The target was nitrogen utilization protein B from Candidatus Pelagibacteraceae.

Target sequence: MKSRTRTKLVQKIYEKTKNPDGVIDFGKDPYIRHIKKVFKGYFEQEEQLNEILSKSLSNEIKQKNLDSLLNIILKTSIYELKFCEKIPFKVVINQYLDVTAQFYGNDQKRLVNGVLDNVAKSINLSN

Starting minibinder: DNEAILDIEDLPKDTGDPGFPTYRSDLVAAIEFARIVLRLGGFASEEERARARRVLERIRRVAAANPRYADVFEEAQ

Computed backbone of the complex, before any changes:
């Protein structure tokens, strides 16, 4: 699955977050089943995703102050790390770094890399 | 920390042509996101909508100045 697919996914999550009653058109994509699974799972697990993200941020960074799309990129990537167990962690991390690079600069890429590395290590230790 | 969704001045430069963006897919993704924000209307803040309009205007300038990007608005959903 390509980073363009994940870019569309995070944009659709953003759209649904802003307008919960809106109908989301995913269009055509070879990975449509995965997109719909992660989309649904994101909202079902959002409370847990918020908790994991909050714990993974440094003390100087508050989740509420993150840009809306960046917050969604982080939570969506955490969902895939935690619940999409057949996908290698390095693949998920690299794909979401590519997504981040489409909208943000190096500071945000470093933040995403640090958070996801911490989450991946935390998941491994609890197993 | 950068709050902008996309700032044209921060786009990676073309390794062959100083000042040109090298990542066509970044322009397409930015257009697609800006269109989502504008379609949201009142569900997005005025600050978010204003930023989306600014992103689109900057990309229009890039497309007008560089024929290899002339069709990015047609490619974007």
């Amino acid at each position: 699955m390509k980073s363009r697919t994940r870019t569309k996914l995070v944009q659709k999550i953003y759209e649904k977050t802003k307008n919960p009653d809106g109908v989301i058109d995913f269009g055509k994509d070879p990975y449509i089943r995965h997109i719909k699974k992660v989309f649904k799972g994101y909202f079902e697990q959002e409370e847990q995703l918020n908790e994991i993200l909050s714990k993974s941020l440094s003390n100087e960074i508050k989740q509420k102050n993150l840009d809306s799309l960046l917050n969604i990129i982080l939570k969506t990537s955490i969902y895939e790390l935690k619940f999409c167990e057949k996908i290698p962690f390095k693949v998920v991390i690299n794909q979401y770094l590519d997504v981040t690079a489409q909208f943000y600069g190096n500071d945000q890429k470093r933040l995403v890399n640090g958070v996801l590395d911490n989450v991946a290590k935390s998941i491994n230790l609890s197993n | 920390d950068n709050e902008a969704i996309l700032d044209i001045e921060d786009l990676p430069k073309d390794t062959g042509d100083p000042g040109f963006p090298t990542y066509r897919s970044d322009l397409v993704a930015a257009i697609e996101f800006a269109r989502i924000v504008l379609r949201l209307g009142g569900f997005a803040s005025e600050e978010e909508r204003a930023r989306a309009r600014r992103v689109l205007e900057r990309i229009r300038r890039v497309a007008a100045a560089n024929p290899r990007y002339a069709d990015v608005f047609e490619e974007a959903q």

All structures and changes in binding described here were computed, not measured.

## Variant 1: A29K, I36E

The binder's Ala29 rested against the target's Gln102 and Phe103 and made a backbone hydrogen bond to Gln11. Its Ile36 lay against the target's Gln11 and Glu15. With both changes, the target was predicted to be held far more weakly, and no reliable binding arrangement emerged. Lysine may have crowded a snug site, or the new glutamate may have repelled the target's Glu15.

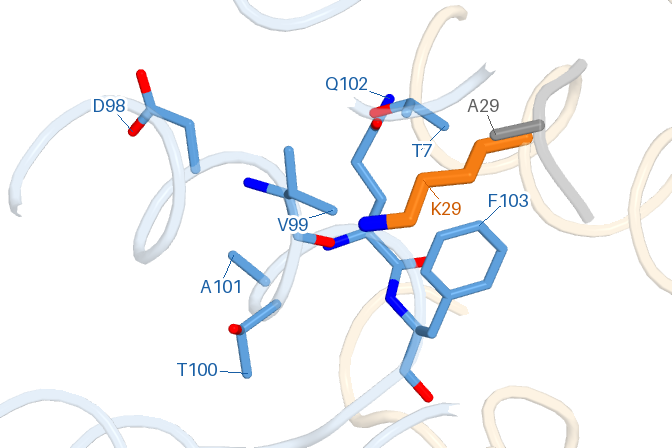
A29K laid onto the earlier pose near the target's Thr7, Gln102 and Phe103, with the old side chain gray, the new one orange and target residues blue. In every panel, a dashed line is a polar contact in that particular model; the text counts only contacts that most of the models share.

## Variant 2: D26S, F33L

On binder helix 2, Asp26 touched the target's Gln102, while Phe33 nestled among its Gln11, Tyr14, Leu69 and Phe103. After these changes, the binder was expected to bind about as before, so the starting design remained the incumbent. Leu33 kept only the target's Tyr14 and Phe103. However, Ser26 hydrogen-bonded to the target's Gln102 backbone, and the binder's Pro21 gained contacts nearby, perhaps offsetting the smaller side chain.

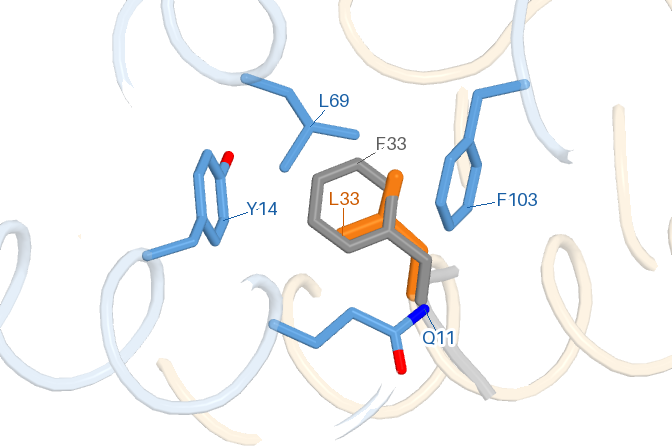
F33L with the target's Gln11, Tyr14, Leu69 and Phe103.

## Variant 3: L6A, F43Y, E48N

The binder's Leu6 grazed the target's Phe103, and its loop residue Phe43 leaned on the target's Lys18 and Asn19. Glu48, on binder helix 3, hydrogen-bonded to the target's Tyr14 and formed a salt bridge with Lys18. The modelled binder was far less potent at binding than the incumbent and found no dependable pose. Removing the charge at 48 was one plausible cause, though it was not isolated.

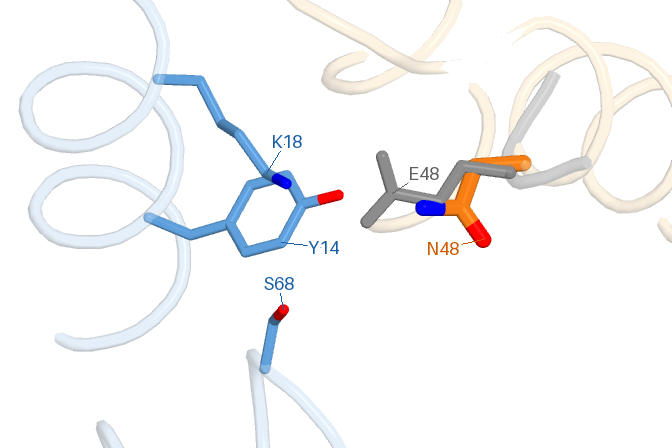
E48N laid onto the earlier pose beside the target's Tyr14, Lys18 and Ser68.

## Variant 4: I5A, L40M, E48Q

The binder's Ile5 brushed the target's Phe103 and Tyr104, while Leu40 and Glu48 both engaged the target's Tyr14 and Lys18. This set was predicted to be a major setback, and the binder could not be placed with confidence. Glutamine keeps glutamate's shape without its charge, again suggesting that the acid mattered, although the more flexible methionine could also have contributed.

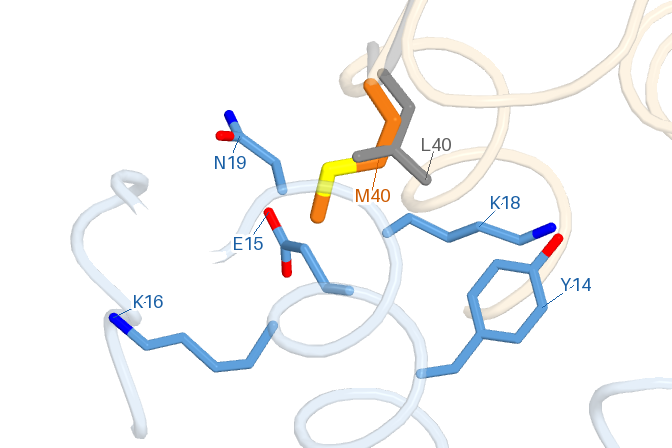
L40M laid onto the earlier pose near the target's Tyr14, Glu15 and Lys18.

## Variant 5: D26M, F33I

These changes replaced the binder's Asp26, beside the target's Gln102, and Phe33, in the patch around the target's Leu69. Had they been adopted, the predicted hold would have been weaker. Met26 still touched the target's Gln102, but Ile33 lost Gln11 and Leu69, and the binder's Val37 and Leu40 slipped off the target's Tyr14. Branching close to the backbone may have made isoleucine a poorer substitute than leucine, though the accompanying change also differed.

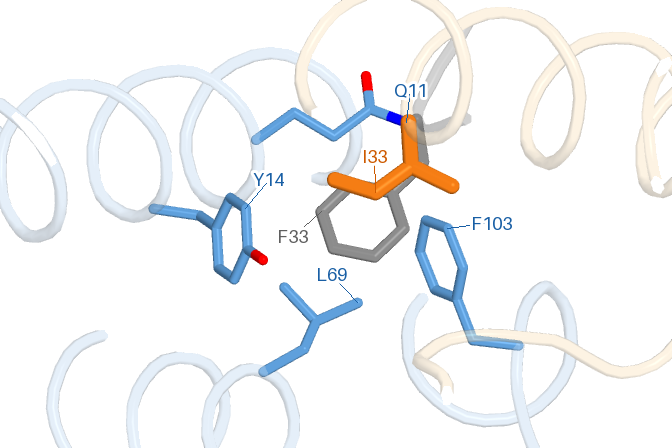
F33I with the target's Gln11, Tyr14, Leu69 and Phe103.

## Variant 6: L40A, F43E

The binder's Leu40 covered the target's Tyr14 and Lys18, and Phe43 lay on Lys18 and Asn19. After these changes, computed binding was much looser. Ala40 no longer reached the target's Tyr14, and Glu43 touched Lys18 with a backbone hydrogen bond but left Asn19. The binder shifted, and its residues 25, 26 and 29 lost the target's Gln102. Removing hydrophobic bulk at one end of helix 2 may have unseated the other.

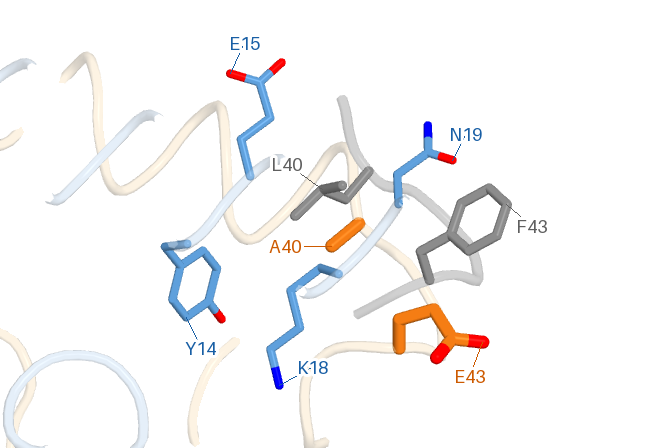
L40A and F43E with the target's Tyr14, Glu15, Lys18 and Asn19.

## Variant 7: D26H, A29K

The binder's Asp26 and Ala29 both met the target's Gln102, with Ala29 also contacting Gln11 and Phe103. The pair was predicted to leave the binder less potent than the incumbent. His26 stayed on the target's Gln102, but Lys29 only skimmed its surroundings, and the salt bridge from the binder's Glu32 to the target's Arg4 disappeared. A long, positive side chain probably fitted poorly where alanine had allowed close approach.

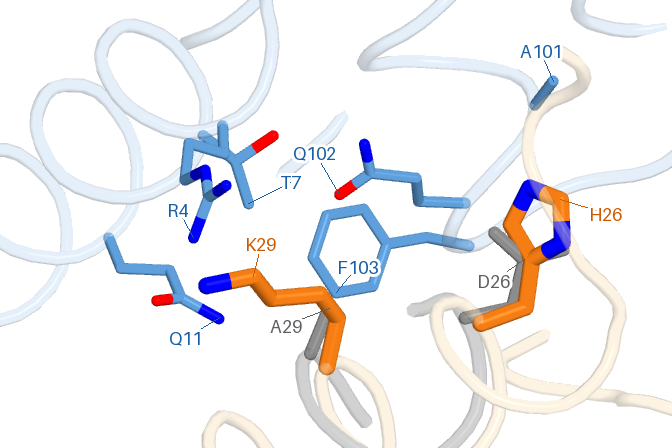
A29K and D26H near the target's Arg4, Gln11, Gln102 and Phe103.

## Variant 8: D1Q, V28K, F33A

The binder's Asp1 and Val28 had only glancing contact with the target's Gln108 and Arg4, respectively, whereas Phe33 sat centrally against Tyr14, Leu69 and Phe103. The prediction was a severe setback, with no credible pose. Losing the ring seemed the likeliest cause, since alanine could hardly cover that hydrophobic patch, but Lys28 also put a positive charge near the target's Arg4.

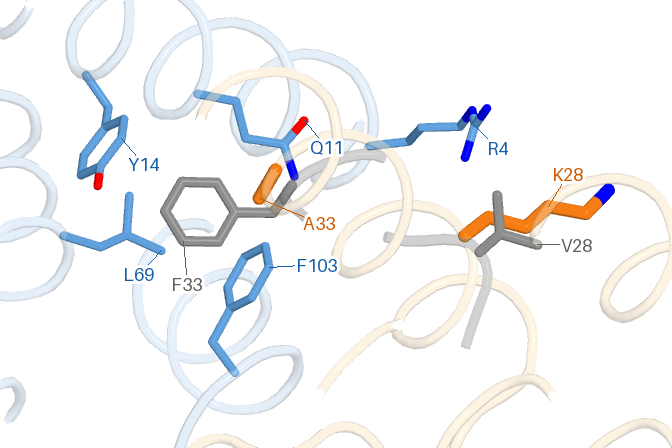
F33A and V28K laid onto the earlier pose near the target's Arg4, Tyr14, Leu69 and Phe103.

## Variant 9: F43K, E48D

The binder's Phe43 rested on the target's Lys18 and Asn19, and Glu48 linked to its Tyr14 and Lys18. With these changes, the target was predicted to be held more tightly, and this variant became the incumbent.

Lys43 hydrogen-bonded to the target's Asn19, and the binder's Leu40 gained contact with the target's Glu15. Asp48 kept the Tyr14 hydrogen bond but gave up the salt bridge and sat near the target's like-charged Asp67. That salt bridge was evidently dispensable here. A polar partner for Asn19 may have helped, though neither change was tested alone.

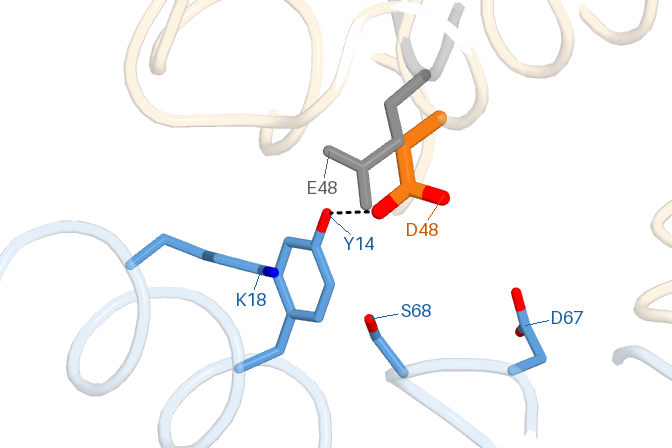
E48D with the target's Tyr14, Lys18, Asp67 and Ser68.

## Variant 10: E3D, F33Y

The binder's Glu3 had no lasting target contact, while Phe33 lay among the target's Gln11, Tyr14, Leu69 and Phe103. After these changes, the binder was expected to bind far more loosely, and no trustworthy pose was found. Tyrosine was the stronger suspect: its hydroxyl needs both room and a hydrogen-bond partner, which this largely nonpolar site may not have offered.

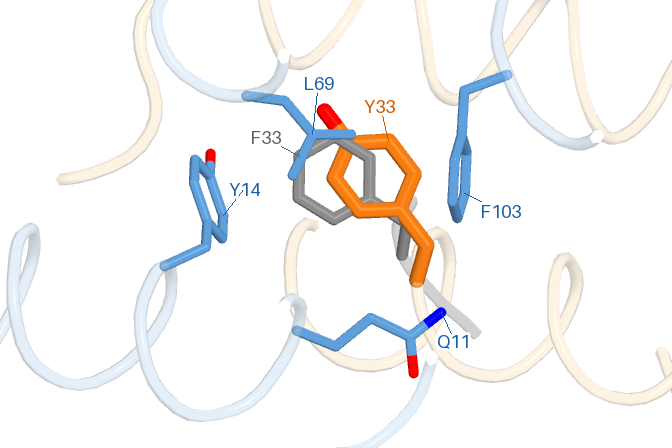
F33Y with the target's Gln11, Tyr14, Leu69 and Phe103.

## Variant 11: D26L, F33A, V37L

Along binder helix 2, Asp26 met the target's Gln102, Phe33 occupied the patch around Leu69, and Val37 touched Tyr14. The modelled binder was much less potent than the incumbent and had no convincing placement. Larger hydrophobic residues elsewhere on the helix apparently could not replace the missing ring, and they may have caused crowding of their own.

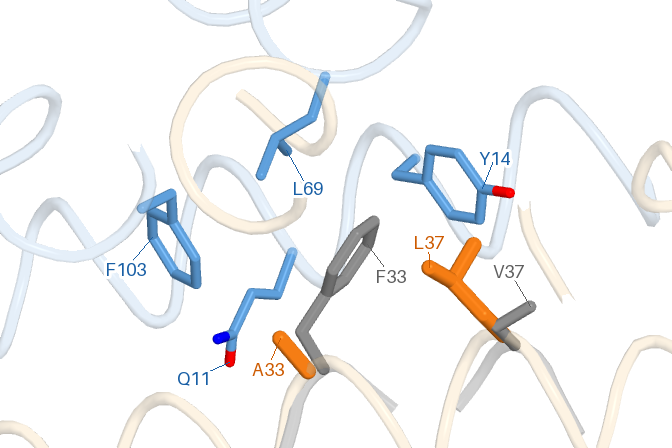
F33A and V37L laid onto the earlier pose near the target's Gln11, Tyr14, Leu69 and Phe103.

## Variant 12: N2L, D26T, I36Y

The binder's Asn2 grazed the target's Asn65 and Gln108, Asp26 touched Gln102, and Ile36 faced Gln11 and Glu15. This combination was predicted to be a large setback and gave no reliable complex. Tyrosine may have been too bulky to fit between the binder and target helices, but the other changes could not be excluded.

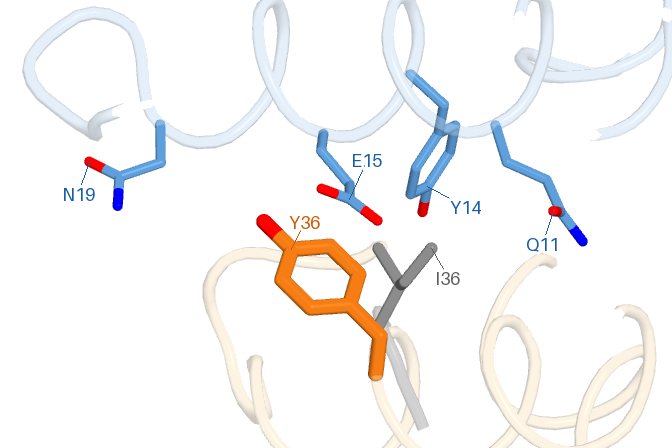
I36Y with the target's Gln11, Tyr14, Glu15 and Asn19.

## Variant 13: V28M, E32A

The binder's Val28 brushed the target's Arg4, with which Glu32 formed a salt bridge. Had these changes been adopted, the computed grip would have weakened. Met28 made no consistent contact, and Ala32 merely grazed the target's Gln11. Losing the charge pair with Arg4 was the simplest explanation.

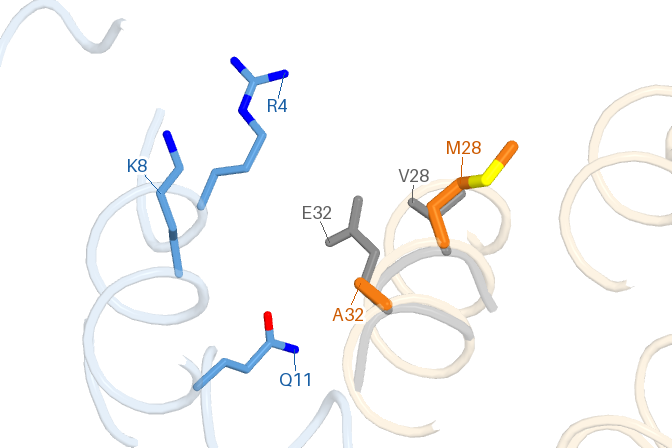
E32A and V28M with the target's Arg4, Lys8 and Gln11.

## Variant 14: N2F, R39N, K43Q

The binder's Asn2 lightly touched the target's Asn65 and Gln108, Arg39 skimmed Glu15, and Lys43 hydrogen-bonded to Asn19. After these changes, predicted binding was far looser. The pose shifted, and neither Phe2 nor Asn39 held a target contact. Gln43 stayed against the target's Asn19 without the hydrogen bond, and the binder's Leu40 lost the target's Glu15. Removing two positive charges from this end may have weakened attraction to that glutamate.

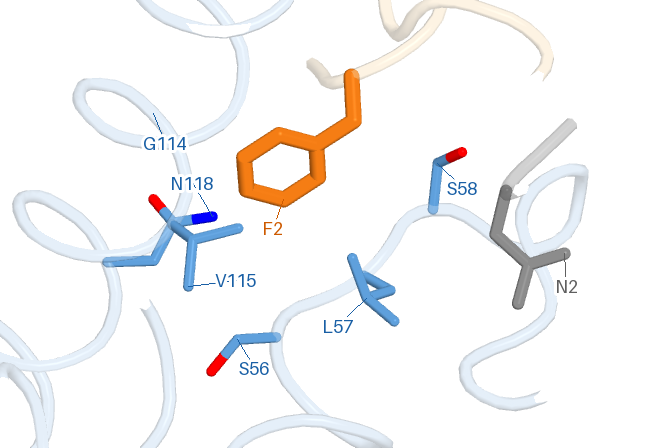
N2F, with the old binder laid onto the new pose, near the target's Ser56, Leu57, Ser58 and Val115.

## Variant 15: S25D, F33W, D48G

The binder's Ser25 grazed the target's Gln102, Phe33 filled the central patch, and Asp48 hydrogen-bonded to the target's Tyr14. These changes were predicted to make the binder far less potent, and it docked in a different pose. Trp33 touched the target's Gln102 and Phe103, hydrogen-bonding to the Gln102 backbone, but left Tyr14 and Leu69. Gly48 lost contact, and Asp25 only brushed the target's Lys28. An oversized ring, a lost hydrogen bond and a helix-weakening glycine could each have contributed.

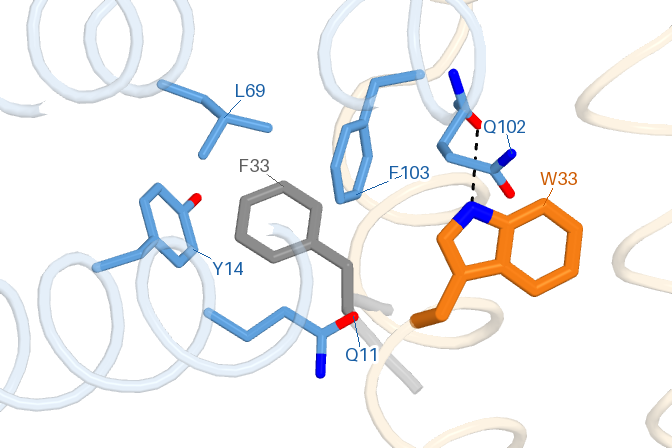
F33W with the target's Gln11, Tyr14, Leu69, Gln102 and Phe103.

## Variant 16: V28R, R51F

The binder's Val28 lay at the fringe of the target's Arg4, and Arg51, on helix 3, formed a salt bridge with the target's Asp67. The computed result was a major setback. The binder shifted, Phe51 made no stable contact, and Arg28 only grazed the target's Arg4. Besides supplying a salt bridge, Arg51 may have eased repulsion between the binder's Asp48 and the target's Asp67. The two neighbouring arginines could also have repelled each other.

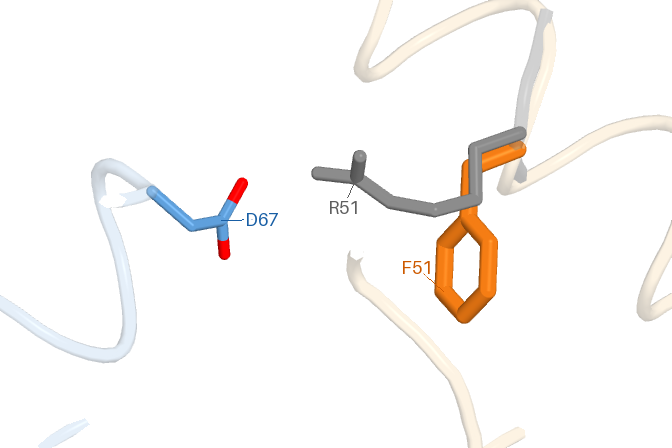
R51F with the target's Asp67.

## Variant 17: I5L, V28I, I36A

The binder's Ile5 and Val28 made slight contact with the target's Phe103 and Arg4, respectively, and Ile36 sat against Gln11 and Glu15. With these changes, the target was predicted to be held more tightly, making this the new incumbent.

Leu5 and Ile28 had no persistent target contact, and Ala36 kept only Gln11. The pose shifted so that the binder's Ser25, Asp26 and Ala29 engaged the target's Arg4, while Asp26 left Gln102 and Ala29 lost Phe103 and its Gln11 hydrogen bond. The smaller residue at 36 may have let helix 2 settle differently, though its effect was not isolated.

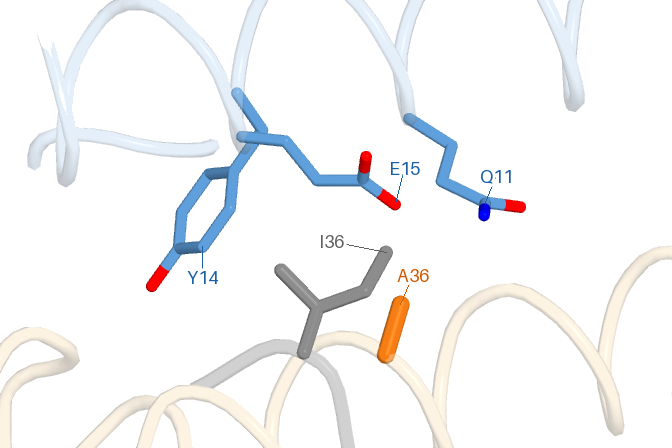
I36A with the target's Gln11, Tyr14 and Glu15.

## The resulting design

Variant 17 was the best overall, carrying I5L, V28I, I36A, F43K and E48D. Its interface was confidently modelled, and it was predicted to bind better than the start.

Final sequence: DNEALLDIEDLPKDTGDPGFPTYRSDLIAAIEFARAVLRLGGKASEEDRARARRVLERIRRVAAANPRYADVFEEAQ

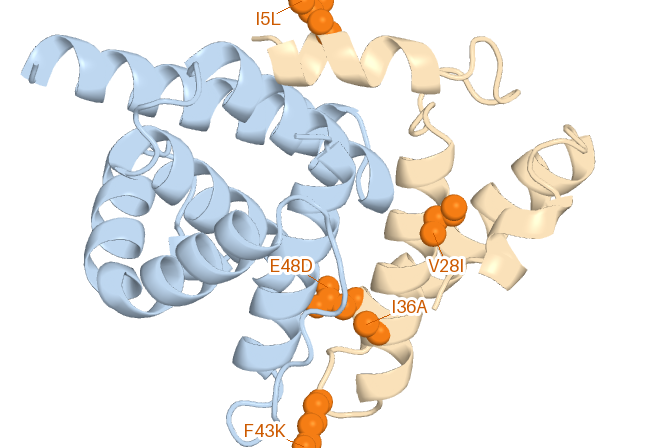
The whole final complex, with the target pale blue, the binder pale orange and side chains differing from the start as orange spheres.

## What the predictions favored

Since changes always came in groups, these preferences were inferences. The predictions favored phenylalanine at binder position 33, finally seated among the target's Thr7, Val10, Gln11, Tyr14, Leu69 and Phe103. Leucine was tolerated in one pairing, while variants with alanine, isoleucine, tyrosine or tryptophan fared worse. The binder's Val37, Leu40 and Ala44 supplied nonpolar cover for the target's Tyr14, and Val55 did so for Phe103.

Small residues suited binder positions 29 and 36, facing the target's first helix. Around this core, the predictions favored specific polar partners on the binder: Asp26 for the target's Ser3 and Arg4 backbone, Lys43 for Asn19, Asp48 for Tyr14 and Ser68, and Arg51 for Asp67. Glu32 appeared useful in the earlier pose, although its salt bridge was not among the final contacts.

The predictions argued against lysine at binder position 29, bulk or negative charge at 36, positive charge at 28, shrinking Leu40, and removing the charges at 48 or 51.